The binder covers a mostly helical patch, bordered by loops, on a Transglycosylase SLT domain-containing protein from Candidatus Sungbacteria. The patch mixes small nonpolar residues with charged ones. All structures here are models, and the binding outcomes are predicted from them rather than measured.

Target: MDVKEFAERTAREAGLRPDLIQNLIRCESEWKLDAKGDNGASYGILQFKAPTFALFSKKYGLEDLEIENPYHQIELASLMIRDGYIIHWKNCGKKLGLIK

Starting nanobody: QVQLQESGGGLVQPGGSLRLSCAASGRTKDIVFMSWFRQAPGKEREFVATAIWGTGRTFYADSVQGRFTVSRDNAKNTVYLQMNSLKPEDTAVYYCAIGTLRAITDEYDYWGQGTQVTVSS

Modelled complex:
């Protein structure tokens, strides 16, 4: 399953608009799997910071997830957004009308 | 419930080395990660490095990659930042911060008071 299709399916399974995660990915990285931002503090398709990734992976019992894996970023982000943690994507969230 | 104490800052010449420590005390069993940040005068606080408790993985800002090494001593609940090949641009107050399982809105729920590092001839 390609990354675009996975993002749509994962959003649906989390009860989100089907294109929500895809739009966030486009804003954050333009779908570049190895994007780096913030002086190397943010990484990957959804620009996760390693502390954030580790914290939420542990909270959800998914400690085998790897930040370098774009499917893992999508999976973790879907759970976070479902549970109200969209603030971790503040700039793009505001641009997309997901944060007021 | 957690107290953080940084130490090891000081004045050093360019090319020199320093080792910073951050000791955690109090309710430390829920620590998930510890990170180092720095803030130069007139600038925003910036990420330097992080150590993840569960996996042991470490991550570094691009500006310090290859020069700084973060490590930890679980028995002492202490994280170290070994800073080599120091440059004037590394001059800043260095802060440690931790995240615990209780953090919900901010990933960093406890911060140290900071230690000054000055790199100057």
């Amino acid at each position: 399953m390609d990354v675009k299709e996975f993002a749509e399916r994962t959003a649906r399974e989390a009860g989100l608009r089907p294109d929500l995660i895809q739009n966030l990915i486009r804003c954050e990285s333009e779908w570049k799997l190895d994007a780096k931002g913030d002086n190397g503090a943010s990484y990957g398709i959804l620009q996760f910071k390693a502390p954030t990734f580790a914290l939420f992976s542990k909270k959800y019992g998914l400690e085998d997830l790897e930040i370098e894996n774009p499917y893992h970023q999508i999976e973790l982000a879907s759970l976070m957004i479902r549970d109200g943690y969209i603030i971790h994507w503040k700039n793009c969230g505001k641009k997309l009308g997901l944060i007021k | 419930q957690v107290q953080l104490q940084e130490s090891g800052g000081g004045l050093v010449q360019p090319g020199g080395s320093l080792r910073l420590s951050c000791a955690a005390s109090g309710r430390t069993k829920d620590i998930v990660f510890m990170s180092w940040f720095r803030q130069a005068p007139g600038k925003e606080r910036e990420f330097v490095a992080t150590a993840i408790w569960g996996t042991g993985r470490t991550f570094y800002a691009d500006s310090v990659q290859g020069r700084f090494t973060v490590s930890r001593d679980n028995a002492k609940n202490t994280v170290y930042l070994q800073m080599n090949s120091l440059k004037p641009e590394d001059t800043a107050v260095y802060y440690c911060a931790i995240g615990t399982l209780r953090a919900i809105t901010d990933e960093y729920d406890y911060w140290g008071q900071g230690t000054q590092v000055t790199v100057s001839s």

Numbering is sequential along each chain, not by an antibody scheme. Every substitution is in the binder, and each mutant is built on and compared with the incumbent, the best design so far.

The first mutant is F33→L/F59→R/L101→M. In CDR1, F33 rests on target P51; in CDR2, F59 lies against target A50 and I67; and in CDR3, L101 meets target K58 and K59. With these substitutions, the binder is predicted to fall far below the incumbent. No reliable pose emerges, and the three effects cannot be separated.

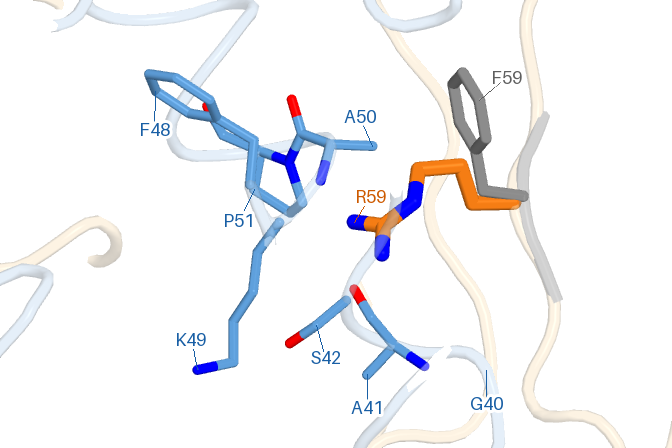
F59→R, overlaid on the earlier pose near target K49, A50 and P51, with the old side chain gray, the new one orange and target residues blue. In every panel, a dashed line is a polar contact in that particular model; the discussion ignores those that don't recur across predictions.

I104→T changes a CDR3 residue that only grazes target F56 and Y85. Against the incumbent, it is predicted to give a better binder, and it is kept. T104 brushes the same residues and target H88, while binder T105 gains contact with target I87. A smaller, polar side chain may let the loop settle more easily.

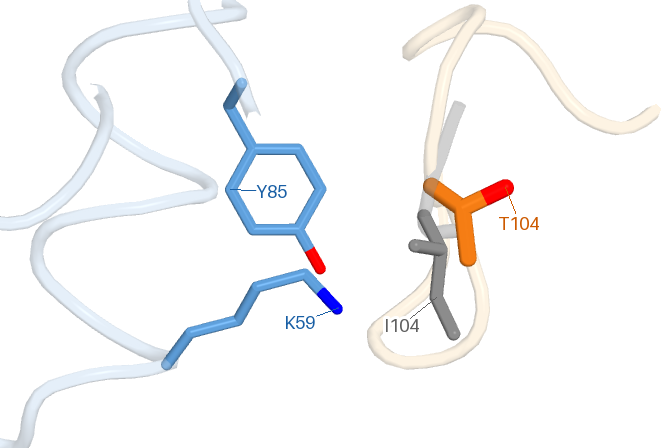
I104→T with target K59 and Y85.

G99→L adds a side chain at a CDR3 position with no steady target contact. The predicted call is far worse. The model finds no dependable pose, perhaps because leucine has no room among the surrounding side chains.

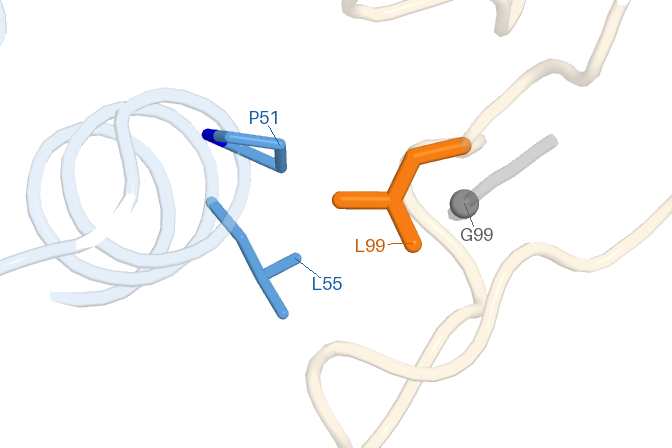
G99→L with target P51 and L55.

F33→A removes the ring resting on target P51. With it in place, the binder is predicted to roughly match the incumbent, which stays. Alanine still reaches P51. Binder I52 gains target A50 while binder V32 loses target K58, among other exchanges that seem to balance out.

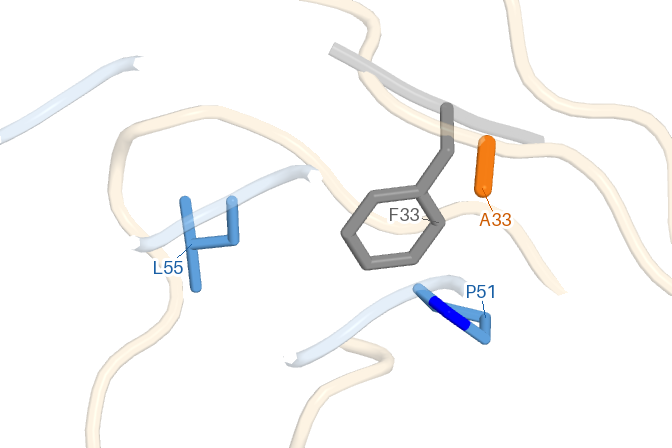
F33→A with target P51 and L55.

F33→L puts a branched side chain at the same contact with target P51. It is predicted to leave a far poorer binder, with no trustworthy pose. Since alanine is tolerated, leucine's shape is a likelier problem than loss of the ring. This substitution could by itself explain the first mutant's result.

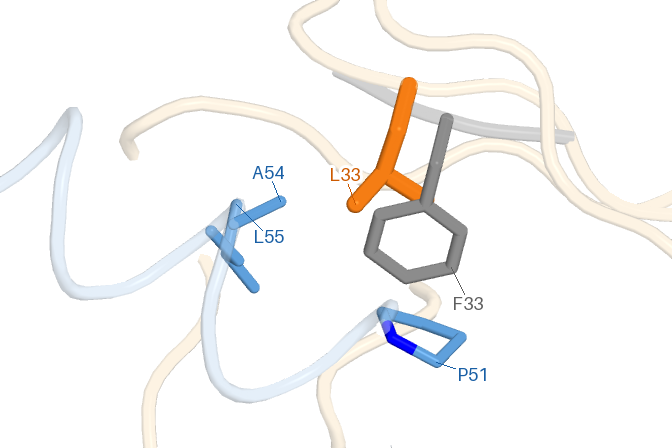
F33→L with target P51, A54 and L55.

A103→D alters a CDR3 residue whose backbone hydrogen-bonds to target K59. The prediction is better binding, and this mutant becomes the incumbent. D103 only skims target L55, but binder F33 and T104 now press against L55, and binder L101 trades its hydrogen bond to target K59 for packing. The gain may come from a repositioned loop, as the aspartate forms no salt bridge.

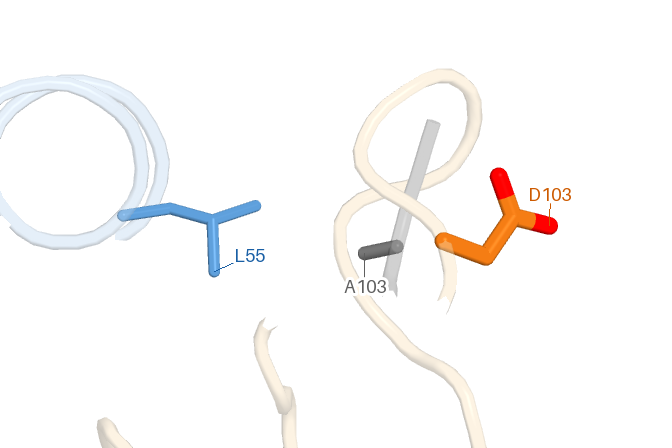
A103→D with target L55.

In K29→S/F33→A/R57→K, K29 in CDR1 has no steady contact, F33 touches target P51 and L55, and R57 in CDR2 forms a salt bridge with target E68. The mutant is predicted to underperform the incumbent. K57 keeps the bridge and S29 stays out of contact, but A33 misses L55 and binder framework residue D62 loosens its hold on target N39 and G40. These losses may outweigh the contacts gained nearby.

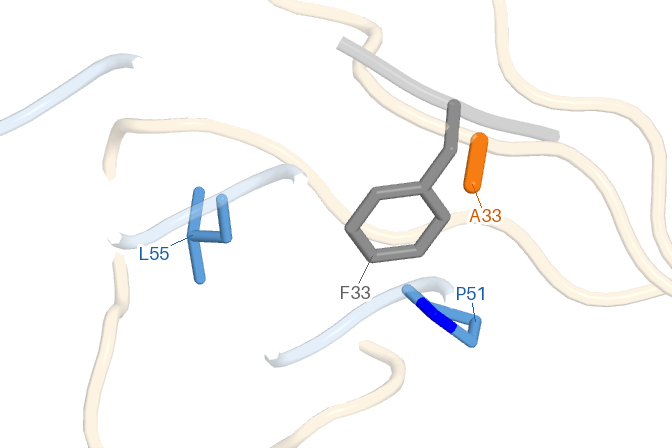
F33→A with target P51 and L55.

D106→G strips the side chain from a CDR3 residue with no lasting target contact. Against the incumbent, the expected result is a poorer binder. G106 lightly touches target H88, while neighboring binder E107 loses target T52 and its hydrogen bond to H88. Glycine may make the loop too flexible to hold E107 in place.

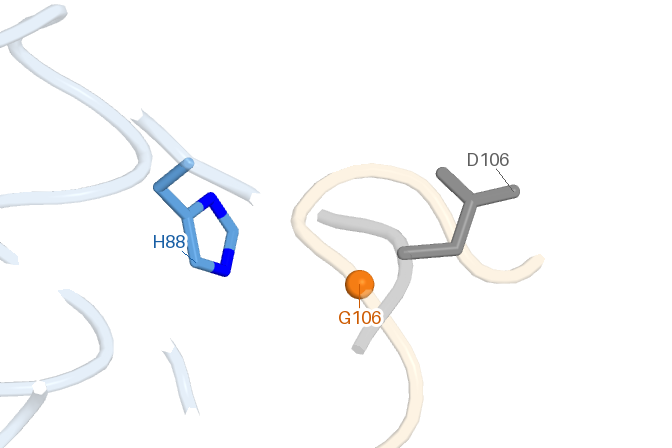
D106→G with target H88.

V32→P/I52→L/F59→M changes three nonpolar contacts: V32 with target A54, L55 and K58, I52 with target A54, and F59 with target A50 and I67. The predicted call is far worse, and no credible pose is found. Proline could distort CDR1, or methionine could replace the ring poorly, but neither is tested alone.

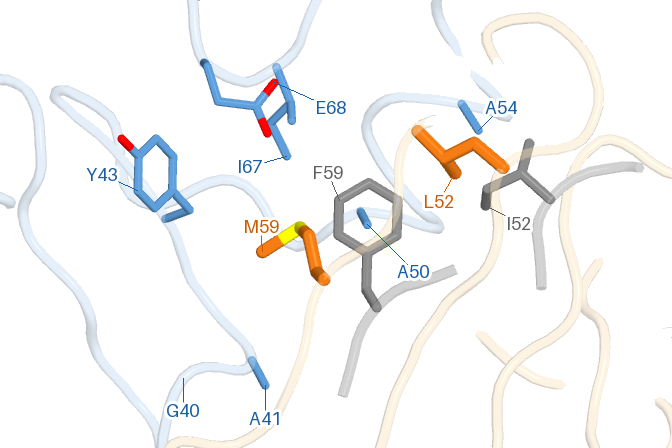
F59→M and I52→L with target A50, A54 and I67.

In F33→L/T100→P/L101→R, F33 contacts target P51 and L55, T100 in CDR3 grazes L55, and L101 lies along target K58 and K59. This binder is predicted to trail the incumbent by a wide margin, with no settled pose. F33→L may suffice to explain this, although proline restricts the backbone and arginine brings positive charge toward the lysines.

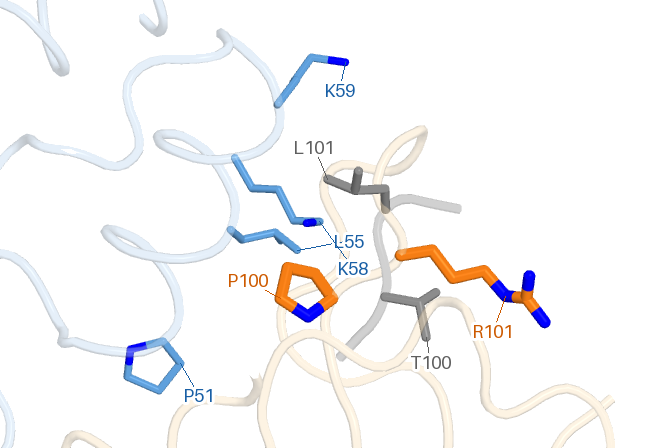
L101→R and T100→P, overlaid on the earlier pose near target L55, K58 and K59.

S35→W/I52→V/T100→N replaces a CDR1 serine at the edge of target P51, the isoleucine against target A54 and the threonine near target L55. It is predicted to leave a much poorer binder. W35 reaches target A41, K49 and P51, V52 moves to P51, and N100 makes no steady contact. The pose shifts and binder R57 loses its salt bridge to target E68, suggesting that the bulky tryptophan displaces the binder.

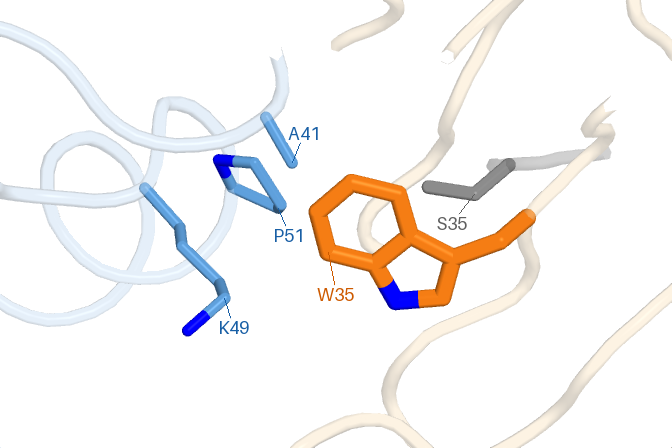
S35→W with target A41, K49 and P51.

T104→Y changes a residue that, in the incumbent, contacts target L55 and F56 and hydrogen-bonds to target Y85 and, through its backbone, H88. Binding is predicted to be about the same, so threonine stays. Tyrosine adds contact with target K59 but lacks the Y85 hydrogen bond, and binder F33 and L101 lose target L55 and K59, respectively. The larger ring appears to redistribute contacts without net benefit.

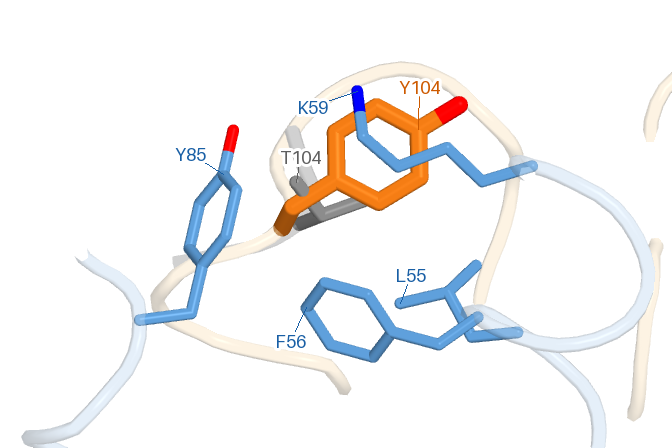
T104→Y with target L55, F56, K59 and Y85.

F33→I/T50→N/T104→M alters F33 on target P51 and L55, T50 of CDR2 on P51, and T104 beside target F56 and Y85. The mutant is predicted to underperform the incumbent severely. I33 and N50 keep their predecessors' partners, and M104 makes the same contacts as the tolerated tyrosine. The contacts do not explain so large a drop.

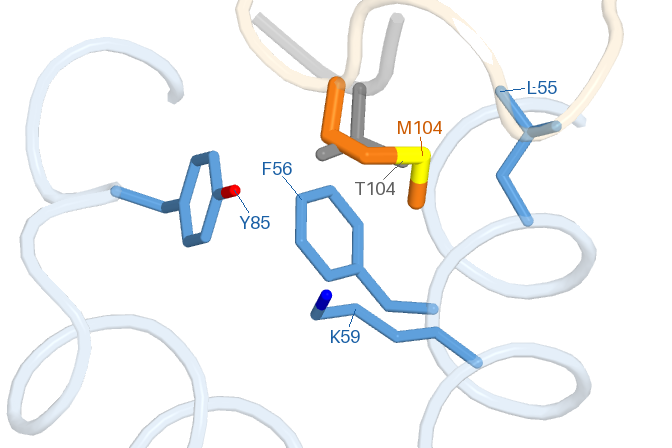
T104→M with target L55, F56, K59 and Y85.

In F33→A/I52→L/G99→L, F33 covers target P51 and L55, I52 meets target A54, and G99 has no steady partner. The combination is predicted to give a better binder and is carried forward. A33 keeps P51, L52 spans target A50 and A54, and L99 sits against P51 and L55. Binder E107 also gains a salt bridge with target K49. Removing the ring plausibly makes room for L99, which fared badly alongside F33, though the three substitutions share the credit.

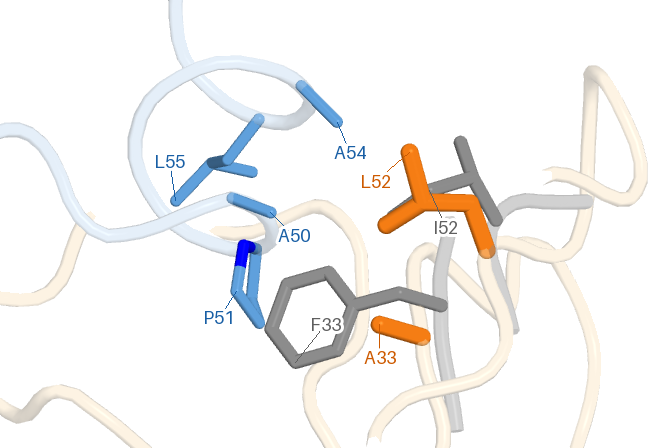
I52→L and F33→A with target A50, P51, A54 and L55.

In T55→S/L101→E/R102→S, binder T55 in CDR2 has no steady contact, L101 lies along target K58 and K59, and R102 in CDR3 brushes target L55. The predicted call is better, and all three are retained. E101 keeps contact with K58 and forms a salt bridge to it, while neither serine engages the target. Adding an acid and removing an arginine near the lysines probably improves the charge match, but no single substitution is isolated.

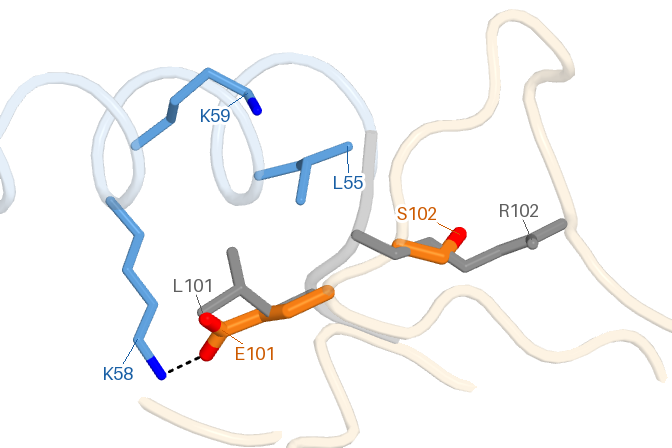
L101→E and R102→S with target L55, K58 and K59.

L52→I/L99→Y/E101→R changes the leucine on target A50 and A54, the leucine on target P51 and L55, and the glutamate paired with target K58. The binder is predicted to underperform the incumbent. I52 adds P51, Y99 leaves L55 and hydrogen-bonds to target T52, and R101 turns to L55. Losing the K58 salt bridge is a plausible cost, as is the altered packing.

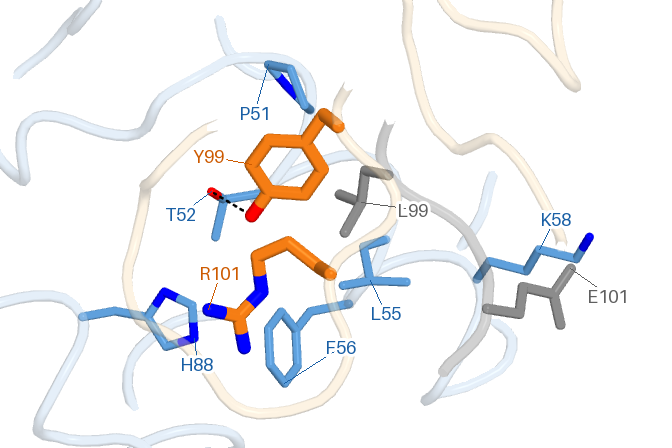
L99→Y and E101→R with target P51, T52, L55 and K58.

The best design therefore carries F33→A/I52→L/T55→S/G99→L/L101→E/R102→S/A103→D/I104→T. It is predicted to bind far better than the starting nanobody, and its interface is modeled with confidence.

Final nanobody: QVQLQESGGGLVQPGGSLRLSCAASGRTKDIVAMSWFRQAPGKEREFVATALWGSGRTFYADSVQGRFTVSRDNAKNTVYLQMNSLKPEDTAVYYCAILTESDTTDEYDYWGQGTQVTVSS

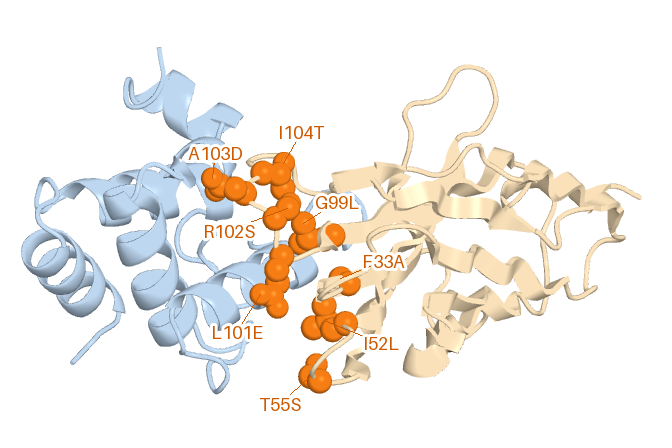
The whole final complex, with the target pale blue, the binder pale orange and side chains that differ from the start as orange spheres.

The predictions favor close nonpolar packing over target A50, P51, A54 and L55, supplied by binder V32, A33, L52, F59, L99 and Y108, with T50 also against P51. Size needs balancing across positions: leucine at binder 99 is favored in company with A33 and L52. Around this core, the models favor complementary charges, with binder E101, E107 and D62 facing target K58, K49 and K36, and binder R57 facing target E68. Framework residues E46, F47 and D62 hold the target loop from N39 to A41. In CDR3, aspartate suits 103 and 106, and threonine is sufficient at 104.

The predictions disfavor leucine at binder 33, leucine at 99 while F33 remains, and glycine at 106. Tryptophan at 35, proline at 32 or 100, replacements for F59 and arginine at 101 also appear risky, although each is seen only alongside other substitutions.